Researcher: The target is a bacterial KfrB domain-containing protein: MARDHSKEGFLNTARAPKPEGHELLVIMNGSRLVDTSRSGEWVSSHVGSGGDMPKGVYDLTGAQKPDKTAAMKTYQGNVMHIDKAKNAVYQLDSSSKKPTLVKHDLSVFRDKQPAIGSMVKIEYTRGQAQLAEQERSRER

The starting design is a 77-residue minibinder: QSEEERLREAEERLDRILERLAEEVTGDEVDETIQELMDYYDELNKHVSGEMSKRLQRLFLPFLRELMAKREAAEAQ

Here is the predicted structure of the unmutated complex.
């Protein structure tokens, strides 16, 4: 019967503004949660298990758009989230020192929709995405 | 060493971070703090029961959410 409502009260008074409809992905304690900002409050939805996915809080709404202007652009990292209603696949691109969440159109994967949690390599050639490397040996 | 001592230490660390949340911070500072909290949560989880792990998650999650909201506000402004 632990009570920690004093900290919650202080958080409520110190909060930054929450844009309506903003979405976060939380990978914590073996779970994937999507938190949506609704009327100034976070509404949590459990969307699946987190497995061995990198723990963290990821900004789905602020996810980077892939660069489609280069002749070829490659993104490599875990598939963190798929939102079929938004036709989106979210990948944590770890090809640089600071991993960045990238939002890809789901339709660009055709018949090879990536699995959540898998490590994939996604290449854009003249704006068309393809899975260039889909498997780690442990994930087969 | 005890689970209650670990929880109290976590609360104290979160209090210091909350004081910083009342000030203007950069997106990089927010990102560093989120990483620090997730690493700390992982370290605590090595030493506590599953029930305490759930208590720690309930303690940490509101702070992580506020940090992400603060990052969004900083990027939008």
């Amino acid at each position: 019967m632990a009570r920690d409502h004093s900290k919650e009260g202080f958080l409520n008074t110190a909060r930054a503004p929450k844009p309506e409809g903003h979405e976060l992905l939380v990978i914590m304690n073996g779970s994937r949660l999507v938190d949506t900002s609704r009327s100034g409050e976070w509404v949590s939805s459990h969307v699946g298990s987190g497995g061995d996915m990198p723990k963290g809080v990821y900004d789905l709404t602020g996810a980077q758009k892939p660069d489609k202007t280069a002749a070829m652009k490659t993104y490599q990292g875990n598939v963190m989230h798929i939102d079929k209603a938004k036709n989106a696949v979210y990948q944590l691109d770890s090809s640089s020192k600071k991993p960045t969440l990238v939002k890809h159109d789901l339709s660009v994967f055709r018949d090879k929709q990536p699995a959540i949690g898998s490590m994939v390599k996604i290449e854009y050639t003249r704006g068309q995405a393809q899975l260039a490397e889909q498997e780690r040996s442990r994930e087969r | 060493q005890s689970e209650e001592e670990r929880l109290r230490e976590a609360e104290e660390r979160l209090d210091r971070i909350l004081e910083r949340l009342a000030e203007e911070v950069t997106g990089d500072e927010v990102d560093e703090t989120i990483q620090e909290l997730m690493d700390y949560y992982d370290e605590l989880n090595k030493h506590v029961s599953g029930e305490m792990s759930k208590r720690l998650q309930r303690l940490f999650l509101p702070f992580l959410r506020e940090l992400m909201a603060k990052r969004e506000a900083a990027e939008a402004q």

How does it sit?

Modeller: The structures, and every verdict on whether binding rises, falls or holds, are computed rather than measured. Binder helices 2 and 3 lie against the target's strands, where M38, Y41, L61, L64 and M68 cover a patch around target V26, M28, G56 and V57. Salt bridges reach target D35, K55 and K98, and L18 in helix 1 rests on target F10.

Researcher: Binder D31, in helix 2, forms the salt bridge with target K98. D31Q would impair recognition. True?

Modeller: True, recognition is predicted to suffer. The mutant has no reliable pose, but glutamine is neutral, so the lost charge pairing is a likely cause.

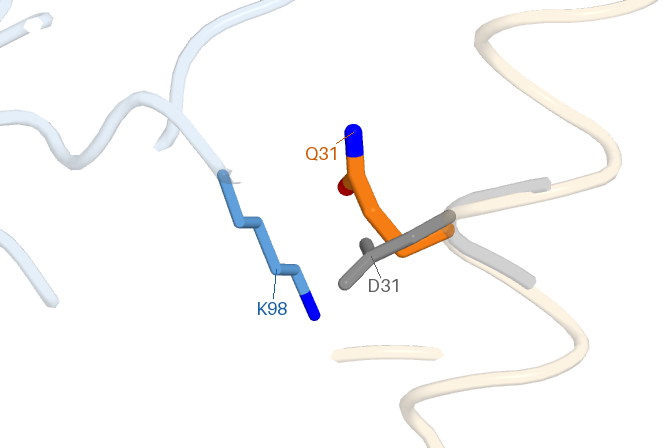
D31Q beside target K98, with the old side chain gray, the new one orange and target residues blue. Dashes in these pictures mark polar contacts in a single prediction; some don't hold up in repeat predictions, and the text doesn't count them.

Researcher: In helix 3, S53 grazes target N29, while R65 pairs with target D35, lies against W42 and hydrogen-bonds to S44. With S53N+R65L, would the complex be more or less stable?

Modeller: Less stable, the prediction says, and its arrangement is uncertain. Leucine cannot replace arginine's polar bonds, though S53N may share the blame.

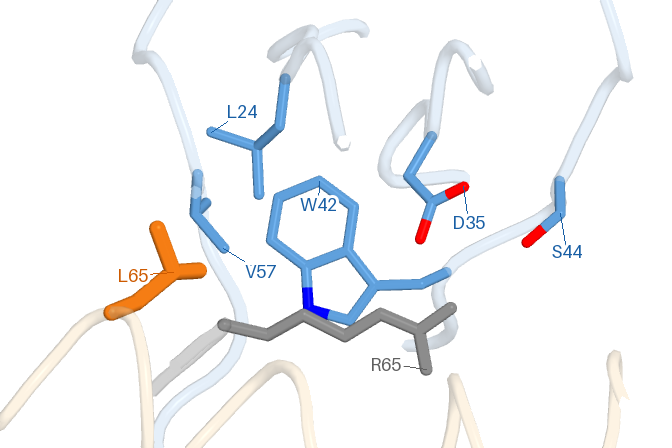
R65L with target D35, W42 and S44.

Researcher: R65M+M68K replaces that arginine and binder M68, which sits against target V57, Y58 and D59. Should we expect improvement?

Modeller: No, expect a decline, with no clear docking position. Methionine gives up the salt bridge and lysine brings charge to a partly nonpolar surface; either could be responsible.

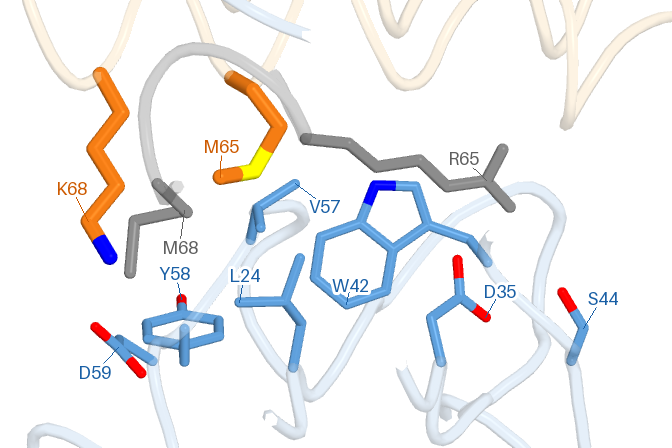
R65M+M68K with target D35, W42, V57, Y58 and D59.

Researcher: D31N returns to the partner of target K98. Should this mutant bind worse than the best design so far?

Modeller: Yes, it is predicted to bind worse, and its placement is unresolved. Asparagine keeps aspartate's size, so both neutral replacements point to the charge mattering.

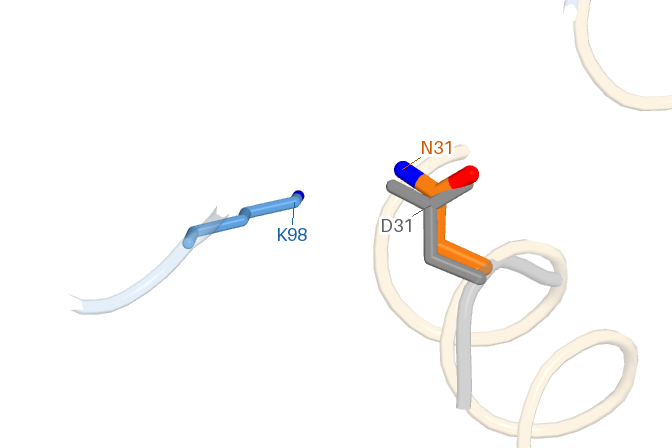
D31N beside target K98.

Researcher: In helix 3, F63 has no steady target contact, while L64 touches target M28 and V57. Does F63V+L64F hurt binding?

Modeller: No, predicted binding improves greatly, making this the best design so far. F64 meets the same two residues, V63 makes no lasting contact, and binder Q35 gains a hydrogen bond to the backbone of target K55. The larger ring plausibly fills the hydrophobic patch better, though neither change is tested alone.

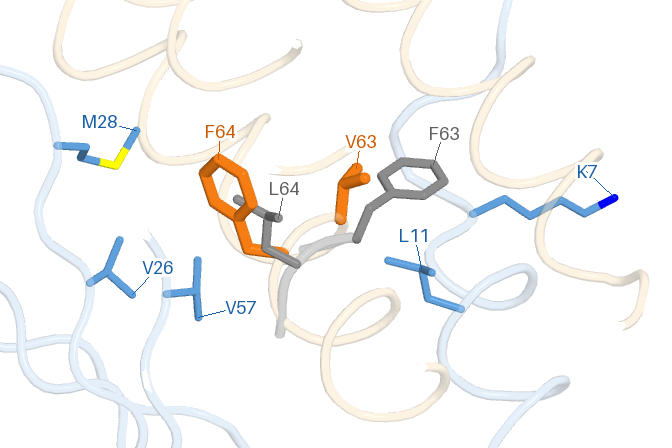
F63V+L64F with target V26, M28 and V57.

Researcher: With both carried forward, consider Q35Y+N45Y in helix 2. Q35 makes that backbone bond, and N45 brushes target N29. Does complementarity improve?

Modeller: No, computed binding worsens sharply, leaving no trustworthy pose. Two bulky rings may crowd the interface or cost the hydrogen bond.

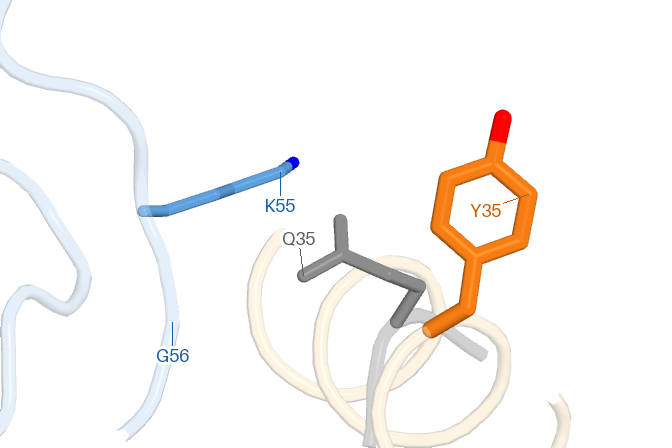
Q35Y with target K55 and G56.

Researcher: M38S+N45H alters N45 again, along with binder M38, which lies on target M28, K55 and G56. It would impair recognition. True?

Modeller: True, and severely, in the prediction. The new contacts are uncertain. Small, polar serine probably leaves methionine's space unfilled, although the histidine could contribute.

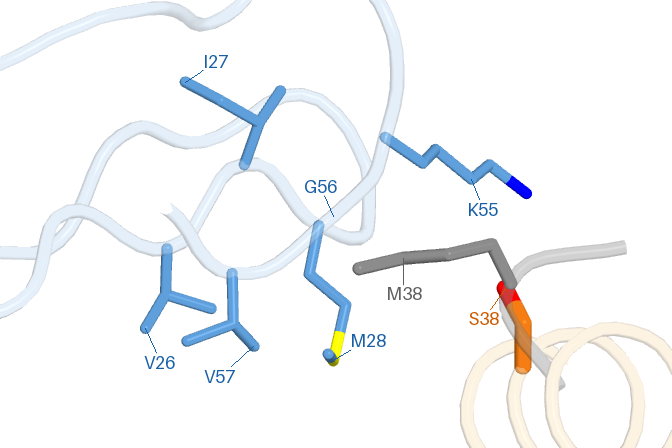
M38S with target M28, K55 and G56.

Researcher: Binder Q57, in helix 3, now leans on target L33. Would Q57E make the complex more or less stable?

Modeller: Much less stable, as modelled. E57 still touches L33, and binder L61 gains contact with target M28, so the contacts don't explain it. Perhaps a charge beside leucine is costly because it loses access to water.

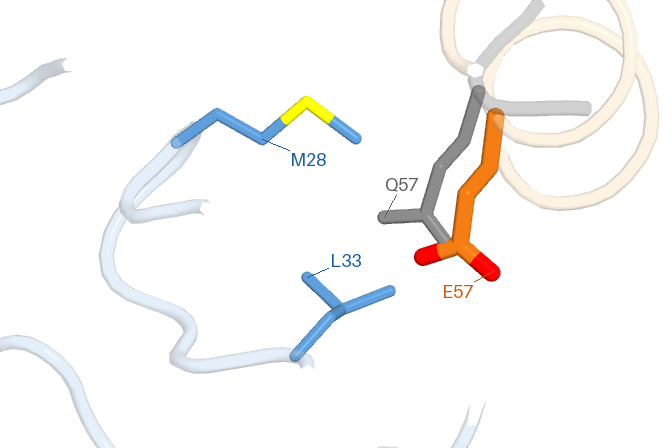
Q57E with target M28 and L33.

Researcher: K70, also in helix 3, has no regular partner on the target. Should we expect K70R to improve the binder?

Modeller: No, expect no meaningful difference, so K70 stays. Arginine finds no partner either and preserves the charge, which probably explains the tolerance.

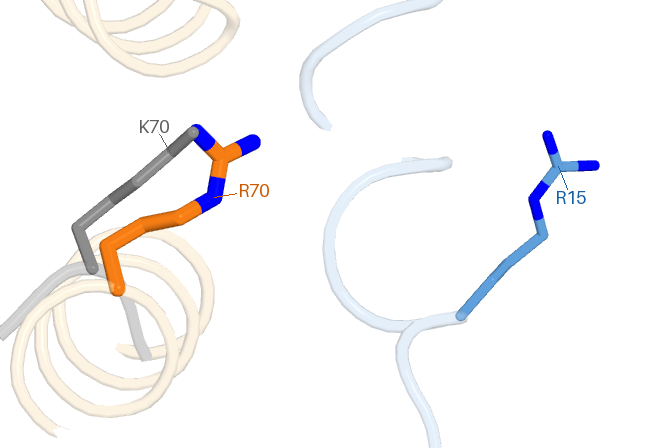
K70R with target R15.

Researcher: Binder D42, in helix 2, forms a salt bridge with target K55, and F64 covers target M28 and V57. Should D42S+F64W bind worse than the best design so far?

Modeller: Yes, far worse by prediction, without a settled pose. Serine removes the charge and tryptophan may be too large, but their effects cannot be separated.

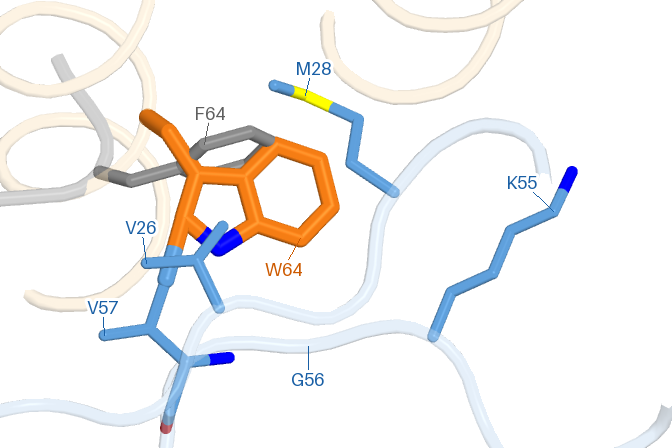
F64W with target V26, M28 and V57.

Researcher: I34, in helix 2, presses against target V57. Does I34L hurt binding?

Modeller: Yes, predicted binding drops steeply, and the mutant cannot be placed reliably. Leucine has the same size but branches farther from the backbone, suggesting that shape matters here.

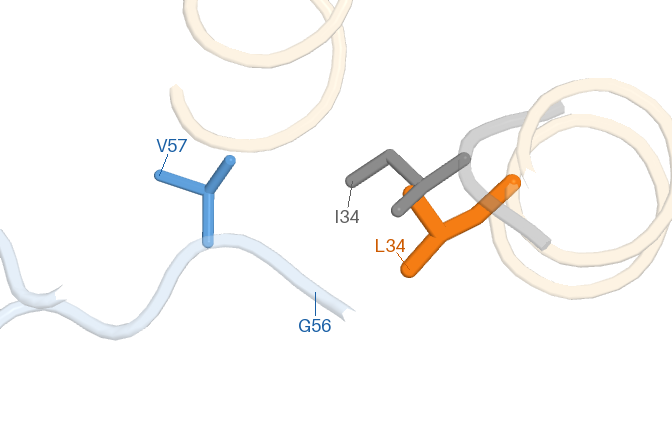
I34L with target G56 and V57.

Researcher: R71, in helix 3, began near the like-charged target K98 but now has no steady contact. Does R71E improve complementarity?

Modeller: No, modelled binding is much worse, with no dependable pose. The contacts offer no explanation. Glutamate might attract K98, but it could also upset the charge balance among the binder's own acidic residues.

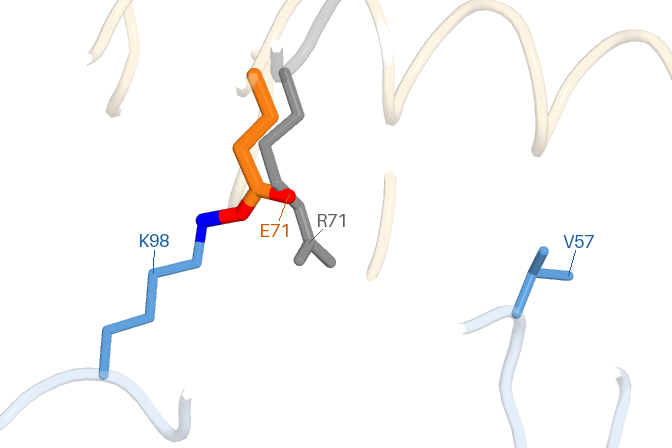
R71E with target V57 and K98.

Researcher: E19P+F64S replaces a helix 1 residue with no stable target contact, plus the ring on target M28 and V57. Recognition would suffer. True?

Modeller: True, a large loss is predicted, and the docking is uncertain. Serine probably forfeits the hydrophobic packing, while proline may disrupt helix 1.

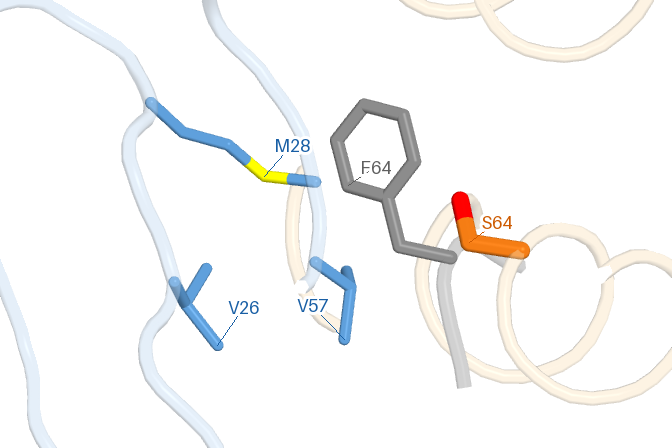
F64S with target V26, M28 and V57.

Researcher: D15, in helix 1, also lacks a consistent target contact. With D15E, would the complex be more or less stable?

Modeller: About equally stable in the prediction, so D15 stays. The longer glutamate touches target F10 and R3, forming a salt bridge with the latter. Possibly the cost of immobilizing flexible side chains cancels the gain.

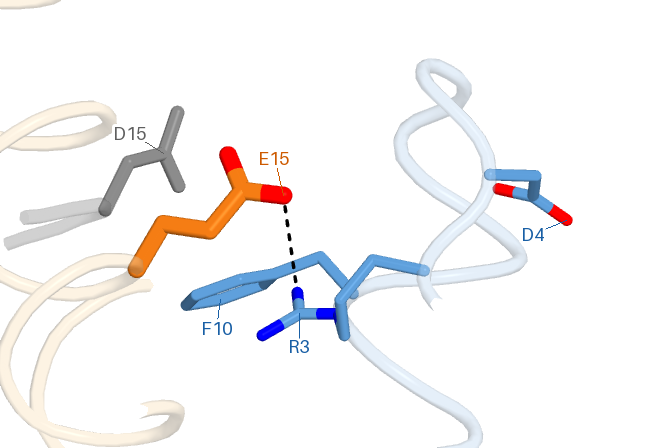
D15E with target R3, D4 and F10.

Researcher: L7, earlier in that helix, has no lasting hold on the target. Should we expect L7K to help?

Modeller: No, expect a steep decline, with no well-defined pose. Target contacts don't account for it; lysine might disturb the binder's own packing.

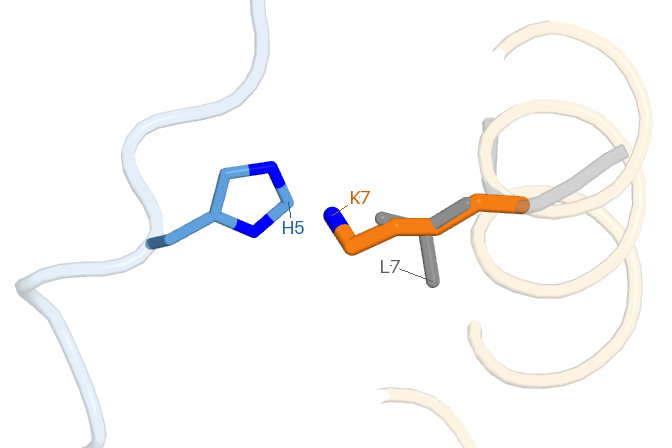
L7K with target H5.

Researcher: M38I replaces the helix 2 methionine lying on target M28, K55 and G56. Should it bind worse than the best design so far?

Modeller: No, it is predicted to bind better, and the change is kept. I38 touches the same three residues, and binder D42 gains a hydrogen bond to the backbone of target N29. Meanwhile binder D39 loses a salt bridge with K55, and L61 leaves target V26 and L33. The stiffer, branched isoleucine may seat the helix well enough to outweigh those losses.

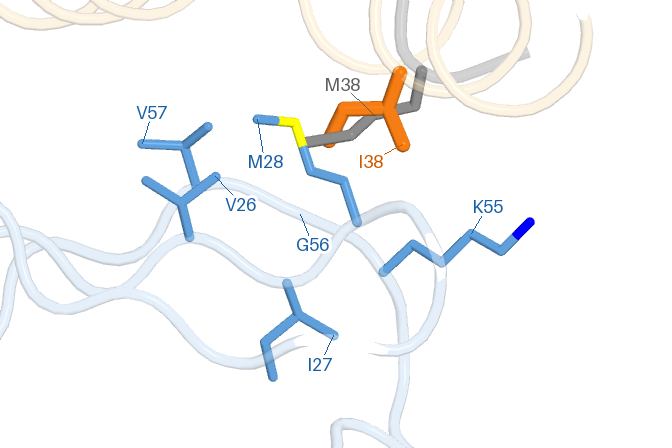
M38I with target M28, K55 and G56.

Researcher: Which design is best overall?

Modeller: The one carrying M38I+F63V+L64F, predicted to bind far better than the start, with a confidently modelled interface: QSEEERLREAEERLDRILERLAEEVTGDEVDETIQELIDYYDELNKHVSGEMSKRLQRLFLPVFRELMAKREAAEAQ

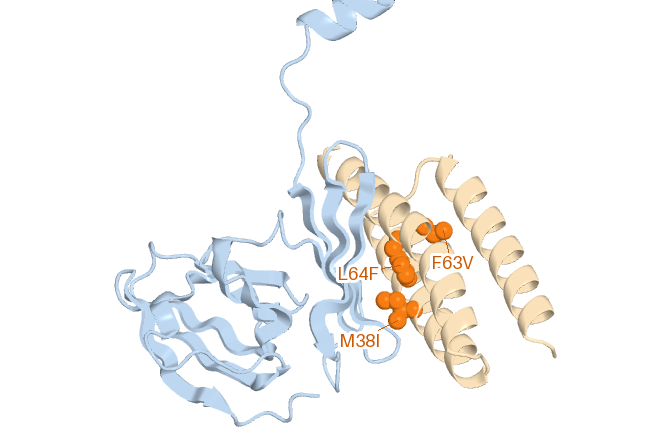
The whole final complex, with the target pale blue, the binder pale orange and the M38I, F63V and L64F side chains as orange spheres.

Researcher: What does this target want from a binder?

Modeller: The predictions favor closely fitted hydrophobic side chains over target M28, G56 and V57: isoleucine at binder positions 34 and 38, and phenylalanine at 64, tested only alongside V63. Binder Y41 and M68 extend that cover, with neutral Q57 against target L33.

Around this patch, they favor acidic binder residues facing the target's lysines, D28 and D31 for K98 and D42 for K55, and binder R65 facing target D35 and W42. Binder Q35 hydrogen-bonds to the K55 backbone, while D42 and N45 bond to target N29.

They argue against neutralizing binder position 31, putting glutamate at 57 or 71, and using leucine at 34 or lysine at 7. Serine at 38, 42 or 64, tryptophan at 64, tyrosines at 35 and 45, lysine at 68, proline at 19 and loss of R65 also look unfavorable, though that evidence comes only from paired changes.